Substitutions in a nanobody against a Streptomyces L,D-transpeptidase family protein

The starting design was a 113-residue nanobody that met its target mainly through CDR1 and CDR2. The target, possibly a single domain, was an L,D-transpeptidase family protein from Streptomyces. All structures and changes in binding here came from computation, not experiment.

Target: MTEPPPVLLRPKDGSVPLGWEAIRVARFYGLQVLTRLNPPGTVVIDPVGQAVYLFVALGATGQWPPLPEQGRLTVTTSVDLPPASRRTPPGTYWLVPPSRGAIRLTNADALRKALADLLPEWTGGLR

Starting nanobody: QVQLVESGGGLVQPGRSLRLSCAASGYTFDIYMMAWYRQAPGKQRELVASIFIGGETLYADSVKGRFTISRDNGKNTVYLQMNSLKPEDTAVYYCNVGYKSYWGQGTQVTVSS

In silico complex, binder last:
């Protein structure tokens, strides 16, 4: 399967537009979704907020069903990216690090399917 | 390329314990997650436990409280301590690294009177 192209980390001066949007989900579900992706892209974990962020191509969630409250699932472009070398707490860190300075995107359809399996309020309730 | 070698399987009586080990070698980058799966005959392979590089763990409900996953990041080795074994735990246990779907050959665990 062709994986999405990598996207550069947030530019320091803000001059380059983001090529991604992030899926924020409660830590419990976010860790589980990683066992269902093959492969996941770059992943940030926020232990204080008890959340995981996965990155998809900007606009890739446009065809997703309305997001459930379950799992605190949201889409955002506002993520405080940790220093490139941060792999452990405290604070946010890279659970799956970027590749050669670039965020690797997760396939949005694969991510949607994996989340839907874990969040029965989402799409599974519509049968 | 990552190579995975499992060990520690065997035949034991119900209620006994086993400790599985898996060593990952040949890697040149961080392994963000190591996991144990198992597959009983005629069933699909299922996740048993995962451990992430930051120390986070996940367990299947059927093993919570009985199994403990741990990791030695200095050796890229993951362990599965299996206590209070039941016949339902009989399966081939496979080690997996989560960045790419690399699998070992598996180690047989048989829990039988």
């Amino acid at each position: 399967m062709t994986e999405p192209p990598p996207v550069l980390l947030r530019p320091k001066d803000g001059s380059v537009p983001l090529g991604w949007e992030a899926i924020r989900v409660a830590r419990f579900y976010g860790l589980q979704v990683l066992t269902r992706l093959n492969p996941p892209g770059t992943v940030v974990i926020d232990p204080v907020g008890q959340a995981v962020y996965l990155f998809v191509a900007l606009g890739a969630t446009g065809q997703w069903p309305p997001l459930p409250e379950q799992g605190r699932l949201t889409v955002t472009t506002s993520v405080d990216l940790p220093p490139a070398s941060r792999r452990t707490p405290p604070g946010t860190y890279w659970l799956v690090p970027p590749s050669r300075g670039a965020i690797r995107l997760t396939n949005a359809d694969a991510l949607r399917k994996a989340l839907a399996d874990l969040l029965p309020e989402w799409t599974g309730g519509l049968r | 390329q990552v190579q995975l070698v499992e060990s520690g399987g065997g035949l034991v009586q119900p209620g006994r314990s086993l400790r599985l080990s898996c060593a990952a070698s040949g890697y040149t980058f961080d392994i963000y997650m190591m996991a144990w799966y198992r597959q009983a005959p005629g069933k699909q392979r299922e996740l048993v436990a995962s451990i992430f590089i930051g120390g986070e763990t996940l367990y299947a409900d059927s093993v919570k409280g009985r199994f403990t996953i741990s990791r030695d990041n200095g050796k890229n080795t993951v362990y599965l301590q299996m206590n209070s074994l039941k016949p339902e735990d009989t399966a081939v246990y496979y080690c997996n690294v989560g960045y790419k779907s690399y699998w070992g050959q598996g180690t047989q665990v048989t829990v039988s009177s």

Numbering is sequential along each chain, not by an antibody scheme. Binder M33, L47, F52 and L58 lay against a target helix carrying L31, Q32, L34 and T35, with F52 also reaching strand residue L95. Binder Y32 rested on target P40 and V96. Binder E56 touched target I45 and hydrogen-bonded to Y93, while S101 in CDR3 hydrogen-bonded to target N38.

1. Were the binder to take on M33→H, the predicted result would be a loss of binding. This CDR1 methionine had rested against target T35, and the variant could not be placed reliably. A rigid, polar ring probably suited the helix surface less well than a flexible chain.

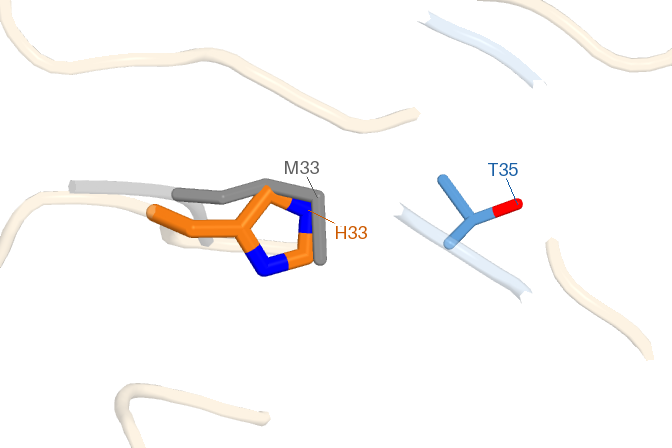
M33→H near target T35, with the old side chain gray, the new one orange and target residues blue. Each close-up shows one of several predicted models, with close polar atoms joined by dashes; the description keeps to bonds found in a majority of the models.

2. D30→E, F52→L and L58→F: predicted binding deteriorated versus the current lead, still the starting design. Binder D30 had no steady contact, but F52 and L58 had both covered target L31. With three substitutions and no dependable pose, none could be singled out.

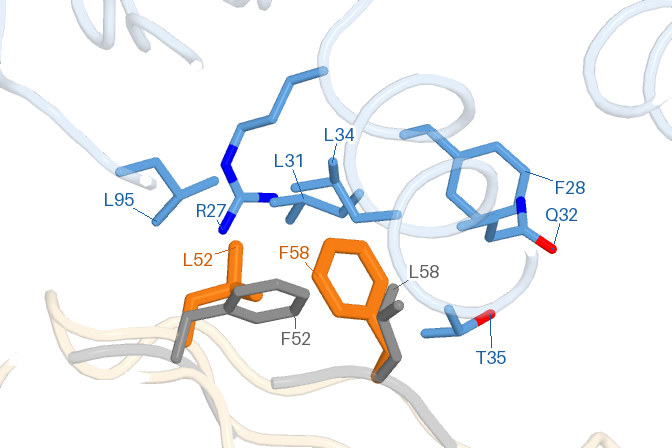
F52→L and L58→F laid onto the earlier pose, near target L31, Q32, L34 and L95.

3. As a variant of the current lead, F52→K was a weaker predicted binder. The CDR2 phenylalanine had sat among target L31, L34 and L95. No reliable pose emerged, plausibly because burying a charge among leucines is costly.

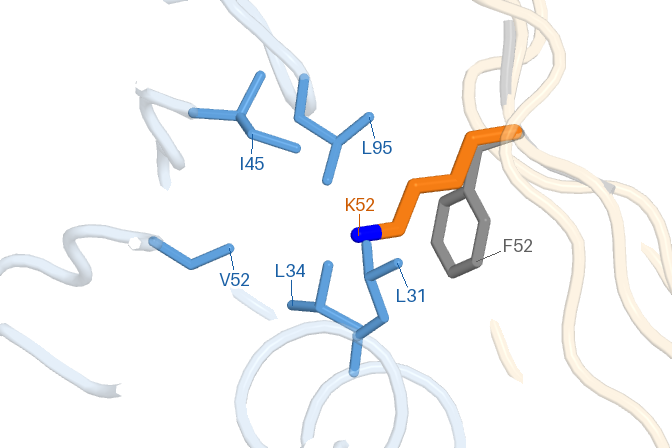
F52→K laid onto the earlier pose, near target L31, L34 and L95.

4. Introducing E56→M gave a predicted improvement in binding, and it was kept. This CDR2 position traded target I45 and the Y93 hydrogen bond for contact with L31 and L95, suggesting that the patch preferred a nonpolar chain. The pose shifted too: binder Y32 moved from target P40 to P97, binder L58 reached target L34, and binder Y99 reached target P40. Binder M33 lost target T35, and F52 lost target L31.

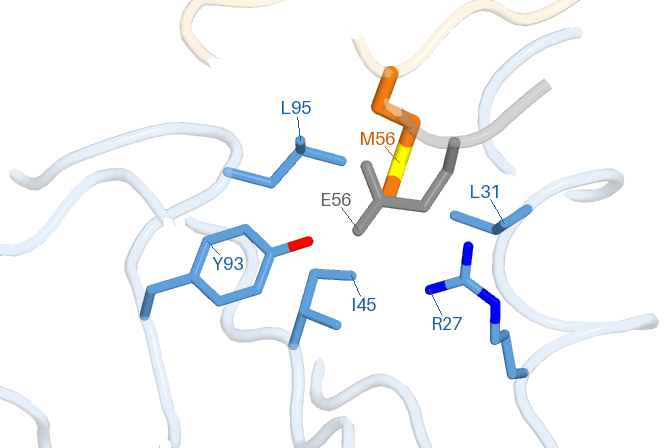
E56→M among target L31, I45, Y93 and L95.

5. With S50→P, the expected result was a loss of binding. The CDR2 serine had no steady target contact and the variant had no trustworthy pose, so contacts did not explain the drop.

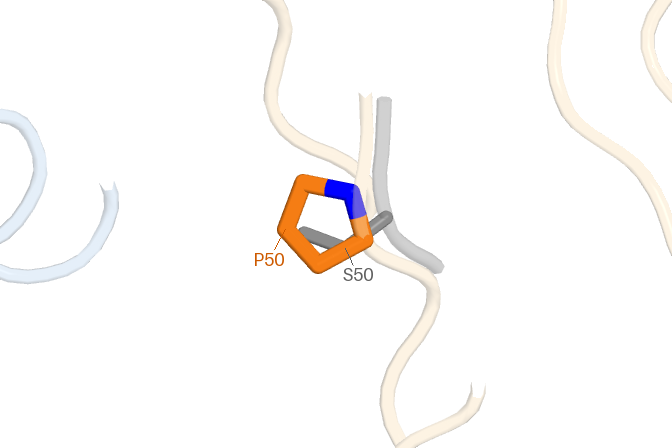
S50→P, with no target residue close enough to be drawn.

6. I53→R: computed binding improved, making this the current lead. Like the isoleucine, the CDR2 arginine lay against target R87, now bringing like charges together, but it added a backbone hydrogen bond to target Y93. As the pose shifted, binder Y32 left target P97 for P40 and L95, and binder M33 regained target T35. Binder M56 lost target L95, and L58 lost target L34. The new bond and seating may have outweighed the repulsion.

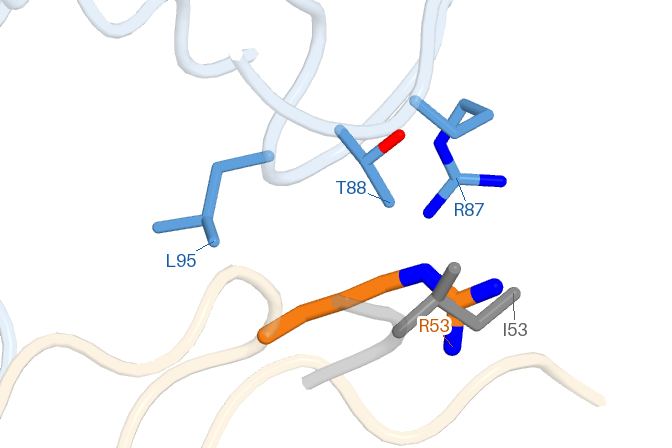
I53→R beside target R87, T88 and L95.

7. The F52→I variant was a far weaker predicted binder than the current lead. The ring had spanned target L31, L34 and L95, and its replacement yielded no convincing pose. Perhaps the smaller side chain filled that space poorly with the surrounding residues as they then stood.

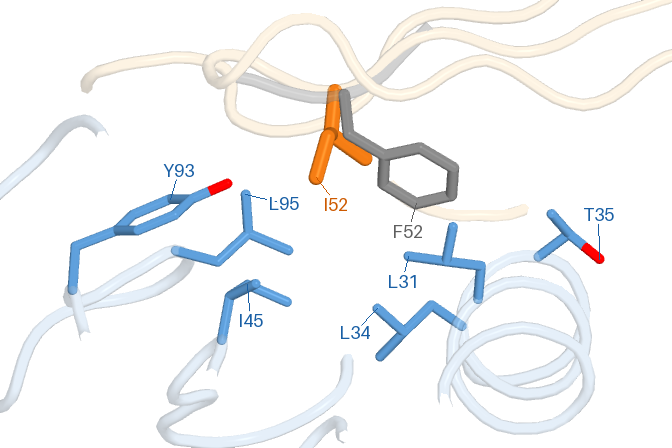
F52→I laid onto the earlier pose, near target L31, L34 and L95.

8. Introducing Y32→R brought a steep decline in predicted binding. The CDR1 tyrosine had covered target P40, L95 and V96, and the variant could not be docked with confidence. That nonpolar surface likely favored a ring over a charged chain.

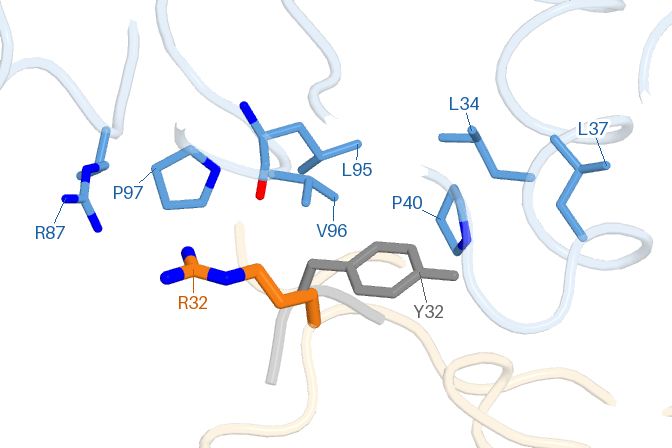
Y32→R near target P40, L95 and V96.

9. When the binder took on Y99→M, the predicted result was better binding, and the substitution stayed. The CDR3 tyrosine had only grazed target N38 and R104, and methionine grazed N38 alone. Such faint contacts did not account for the gain.

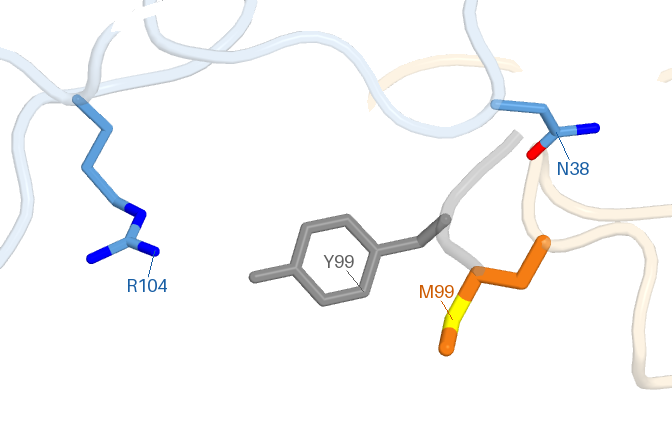
Y99→M near target N38 and R104.

10. G54→F: modelled binding deteriorated sharply. The CDR2 glycine had just brushed target P89 and Y93, and the variant had no reliable pose. There may have been no room for a ring, or the turn may have needed glycine's flexibility.

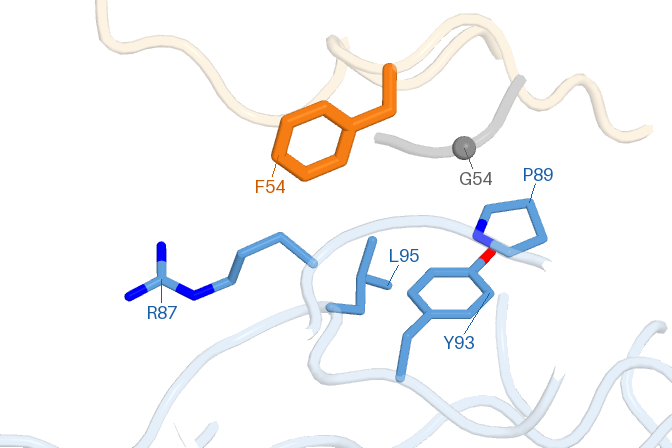
G54→F near target P89 and Y93.

11. The variant with S50→P, F52→I and S101→N was a stronger predicted binder and became the current lead. Binder P50 settled against target L31, where serine had only skimmed T35. Binder I52 kept target L31 and L95 but exchanged L34 for I45, and N101 made a faint new contact with target N38. Binder M33 gained target L34, L58 gained target F28, and T57 formed a backbone hydrogen bond to target R27, while K100 lost target N38. P50 and I52 had each done worse alone in earlier leads, so they may have complemented each other, though N101 and the changed background could also have mattered.

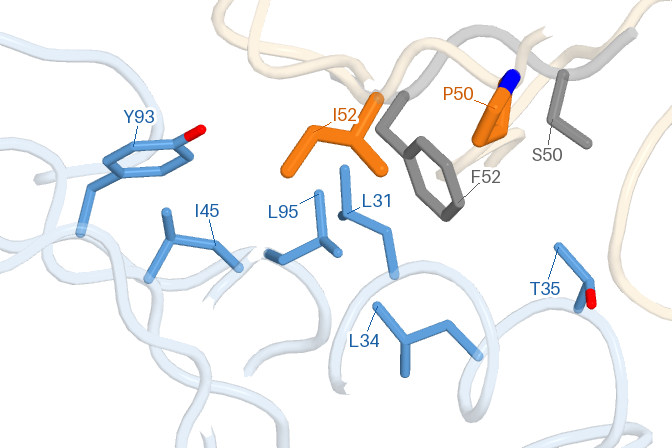
F52→I and S50→P near target L31, L34, I45 and L95.

12. Introducing I52→Y produced a large decline in predicted binding. Tyrosine kept target L31 and L95, swapped I45 for L34 and hydrogen-bonded to the L31 backbone. But the pose moved, parting binder M33 from target L34, binder R53 from target R87, and binder T57 from target R27. The new bond apparently did not repay that disruption.

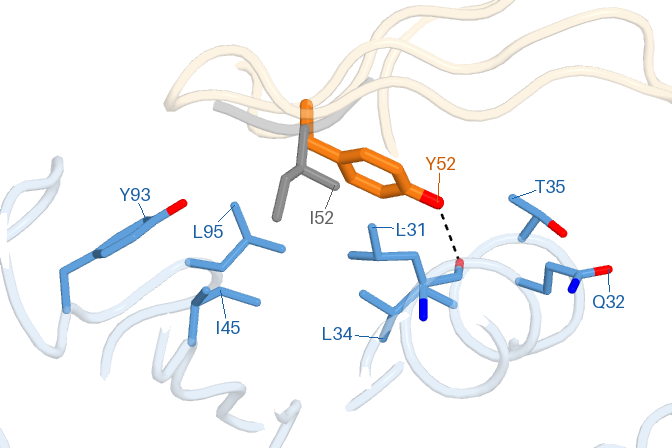
I52→Y among target L31, L34, I45 and L95.

13. With M99→Q, the expected result was a major loss of binding. Methionine by now rested on target P39, whereas glutamine only brushed N38 and P39. Binder I52 also lost target L31, and T57 its bond to target R27. A flexible, nonpolar chain here may have helped steady the wider interface.

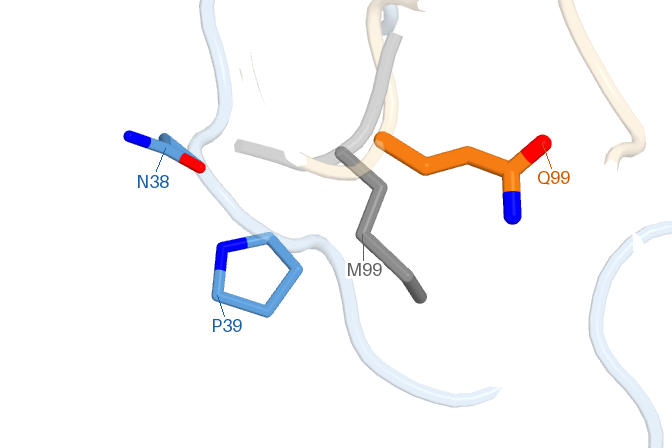
M99→Q beside target N38 and P39.

14. R53→S, M56→V and K100→G: predicted binding fell far below the current lead's. Binder R53 had made backbone hydrogen bonds with target Y93 and L95, M56 had lain across target R27, L31 and I45, and K100 had grazed target N38. Shortening all three left no dependable pose and no way to divide the blame.

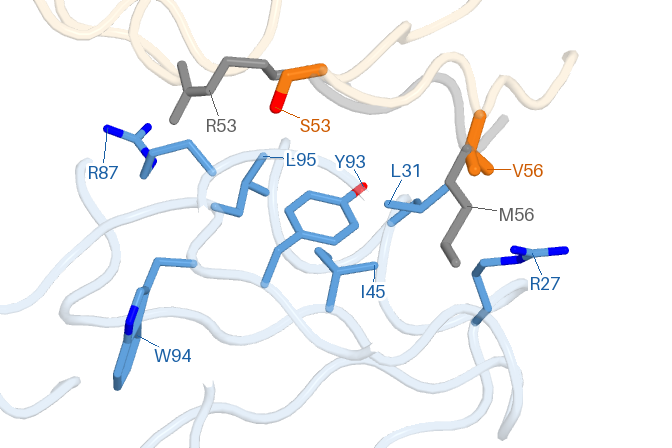
R53→S and M56→V near target R27, L31, I45, R87 and Y93.

15. As a variant of the current lead, R53→H was a much weaker predicted binder, with no reliable pose. Removing the like charge beside target R87 was evidently not enough. Histidine probably lacked the reach that let arginine bond to the target L95 backbone.

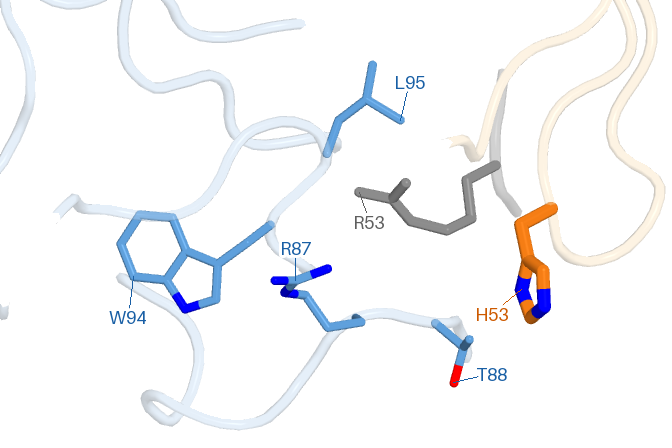
R53→H near target R87, W94 and L95.

16. Introducing D30→W, G54→W and M56→R gave a severe decline in computed binding and no credible pose. The substitutions removed binder D30's salt bridge with target R87, added bulk near target P89 and Y93, and put a positive charge where methionine had touched target R27, L31 and I45. Any of these could have hurt.

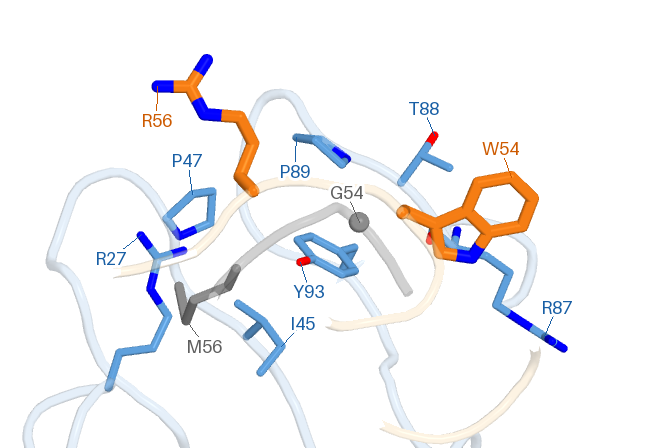
M56→R and G54→W near target R27, I45, P89 and Y93.

17. Were the binder to take on I52→H, the predicted result would be a large loss of binding. Isoleucine had nestled among target L31, I45 and L95, and the variant could not be placed reliably. As with lysine and tyrosine, a polar group seemed ill suited to this pocket.

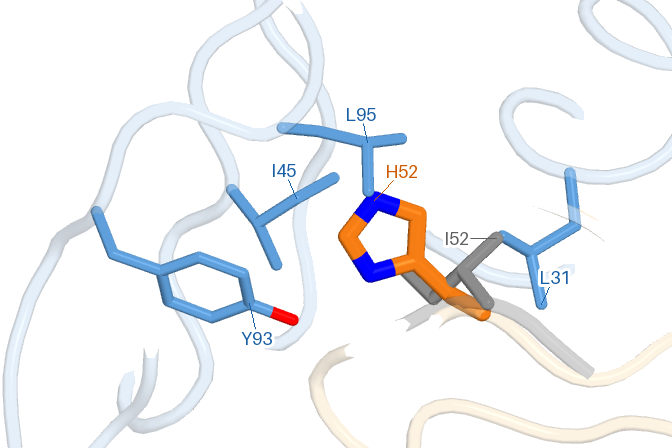
I52→H laid onto the earlier pose, near target L31, I45 and L95.

The best design was the lead from step 11, carrying S50→P, F52→I, I53→R, E56→M, Y99→M and S101→N. It had a confidently modelled interface and far better predicted binding than the start.

Final nanobody: QVQLVESGGGLVQPGRSLRLSCAASGYTFDIYMMAWYRQAPGKQRELVAPIIRGGMTLYADSVKGRFTISRDNGKNTVYLQMNSLKPEDTAVYYCNVGMKNYWGQGTQVTVSS

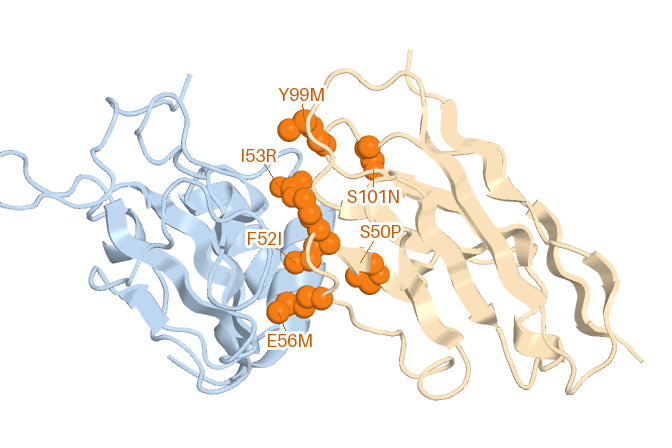
The whole final complex, with the target pale blue, the binder pale orange and side chains that differ from the start as orange spheres.

The predictions favored nonpolar coverage of target F28, L31, L34, I45 and L95, supplied mostly by CDR2: methionine at binder 56, leucine at 58, and isoleucine at 52 in the company of P50. Around that core they favored binder Y32 over target P40, L95 and V96, binder M33 against target L34 and T35, and binder M99 on target P39. The polar anchors were binder R53's backbone hydrogen bonds with target Y93 and L95, binder T57's with target R27, and binder D30's salt bridge to target R87. They disfavored charged or polar side chains at binder 52, arginine at 32, histidine at 33 or 53, glutamine at 99 and bulk at 54.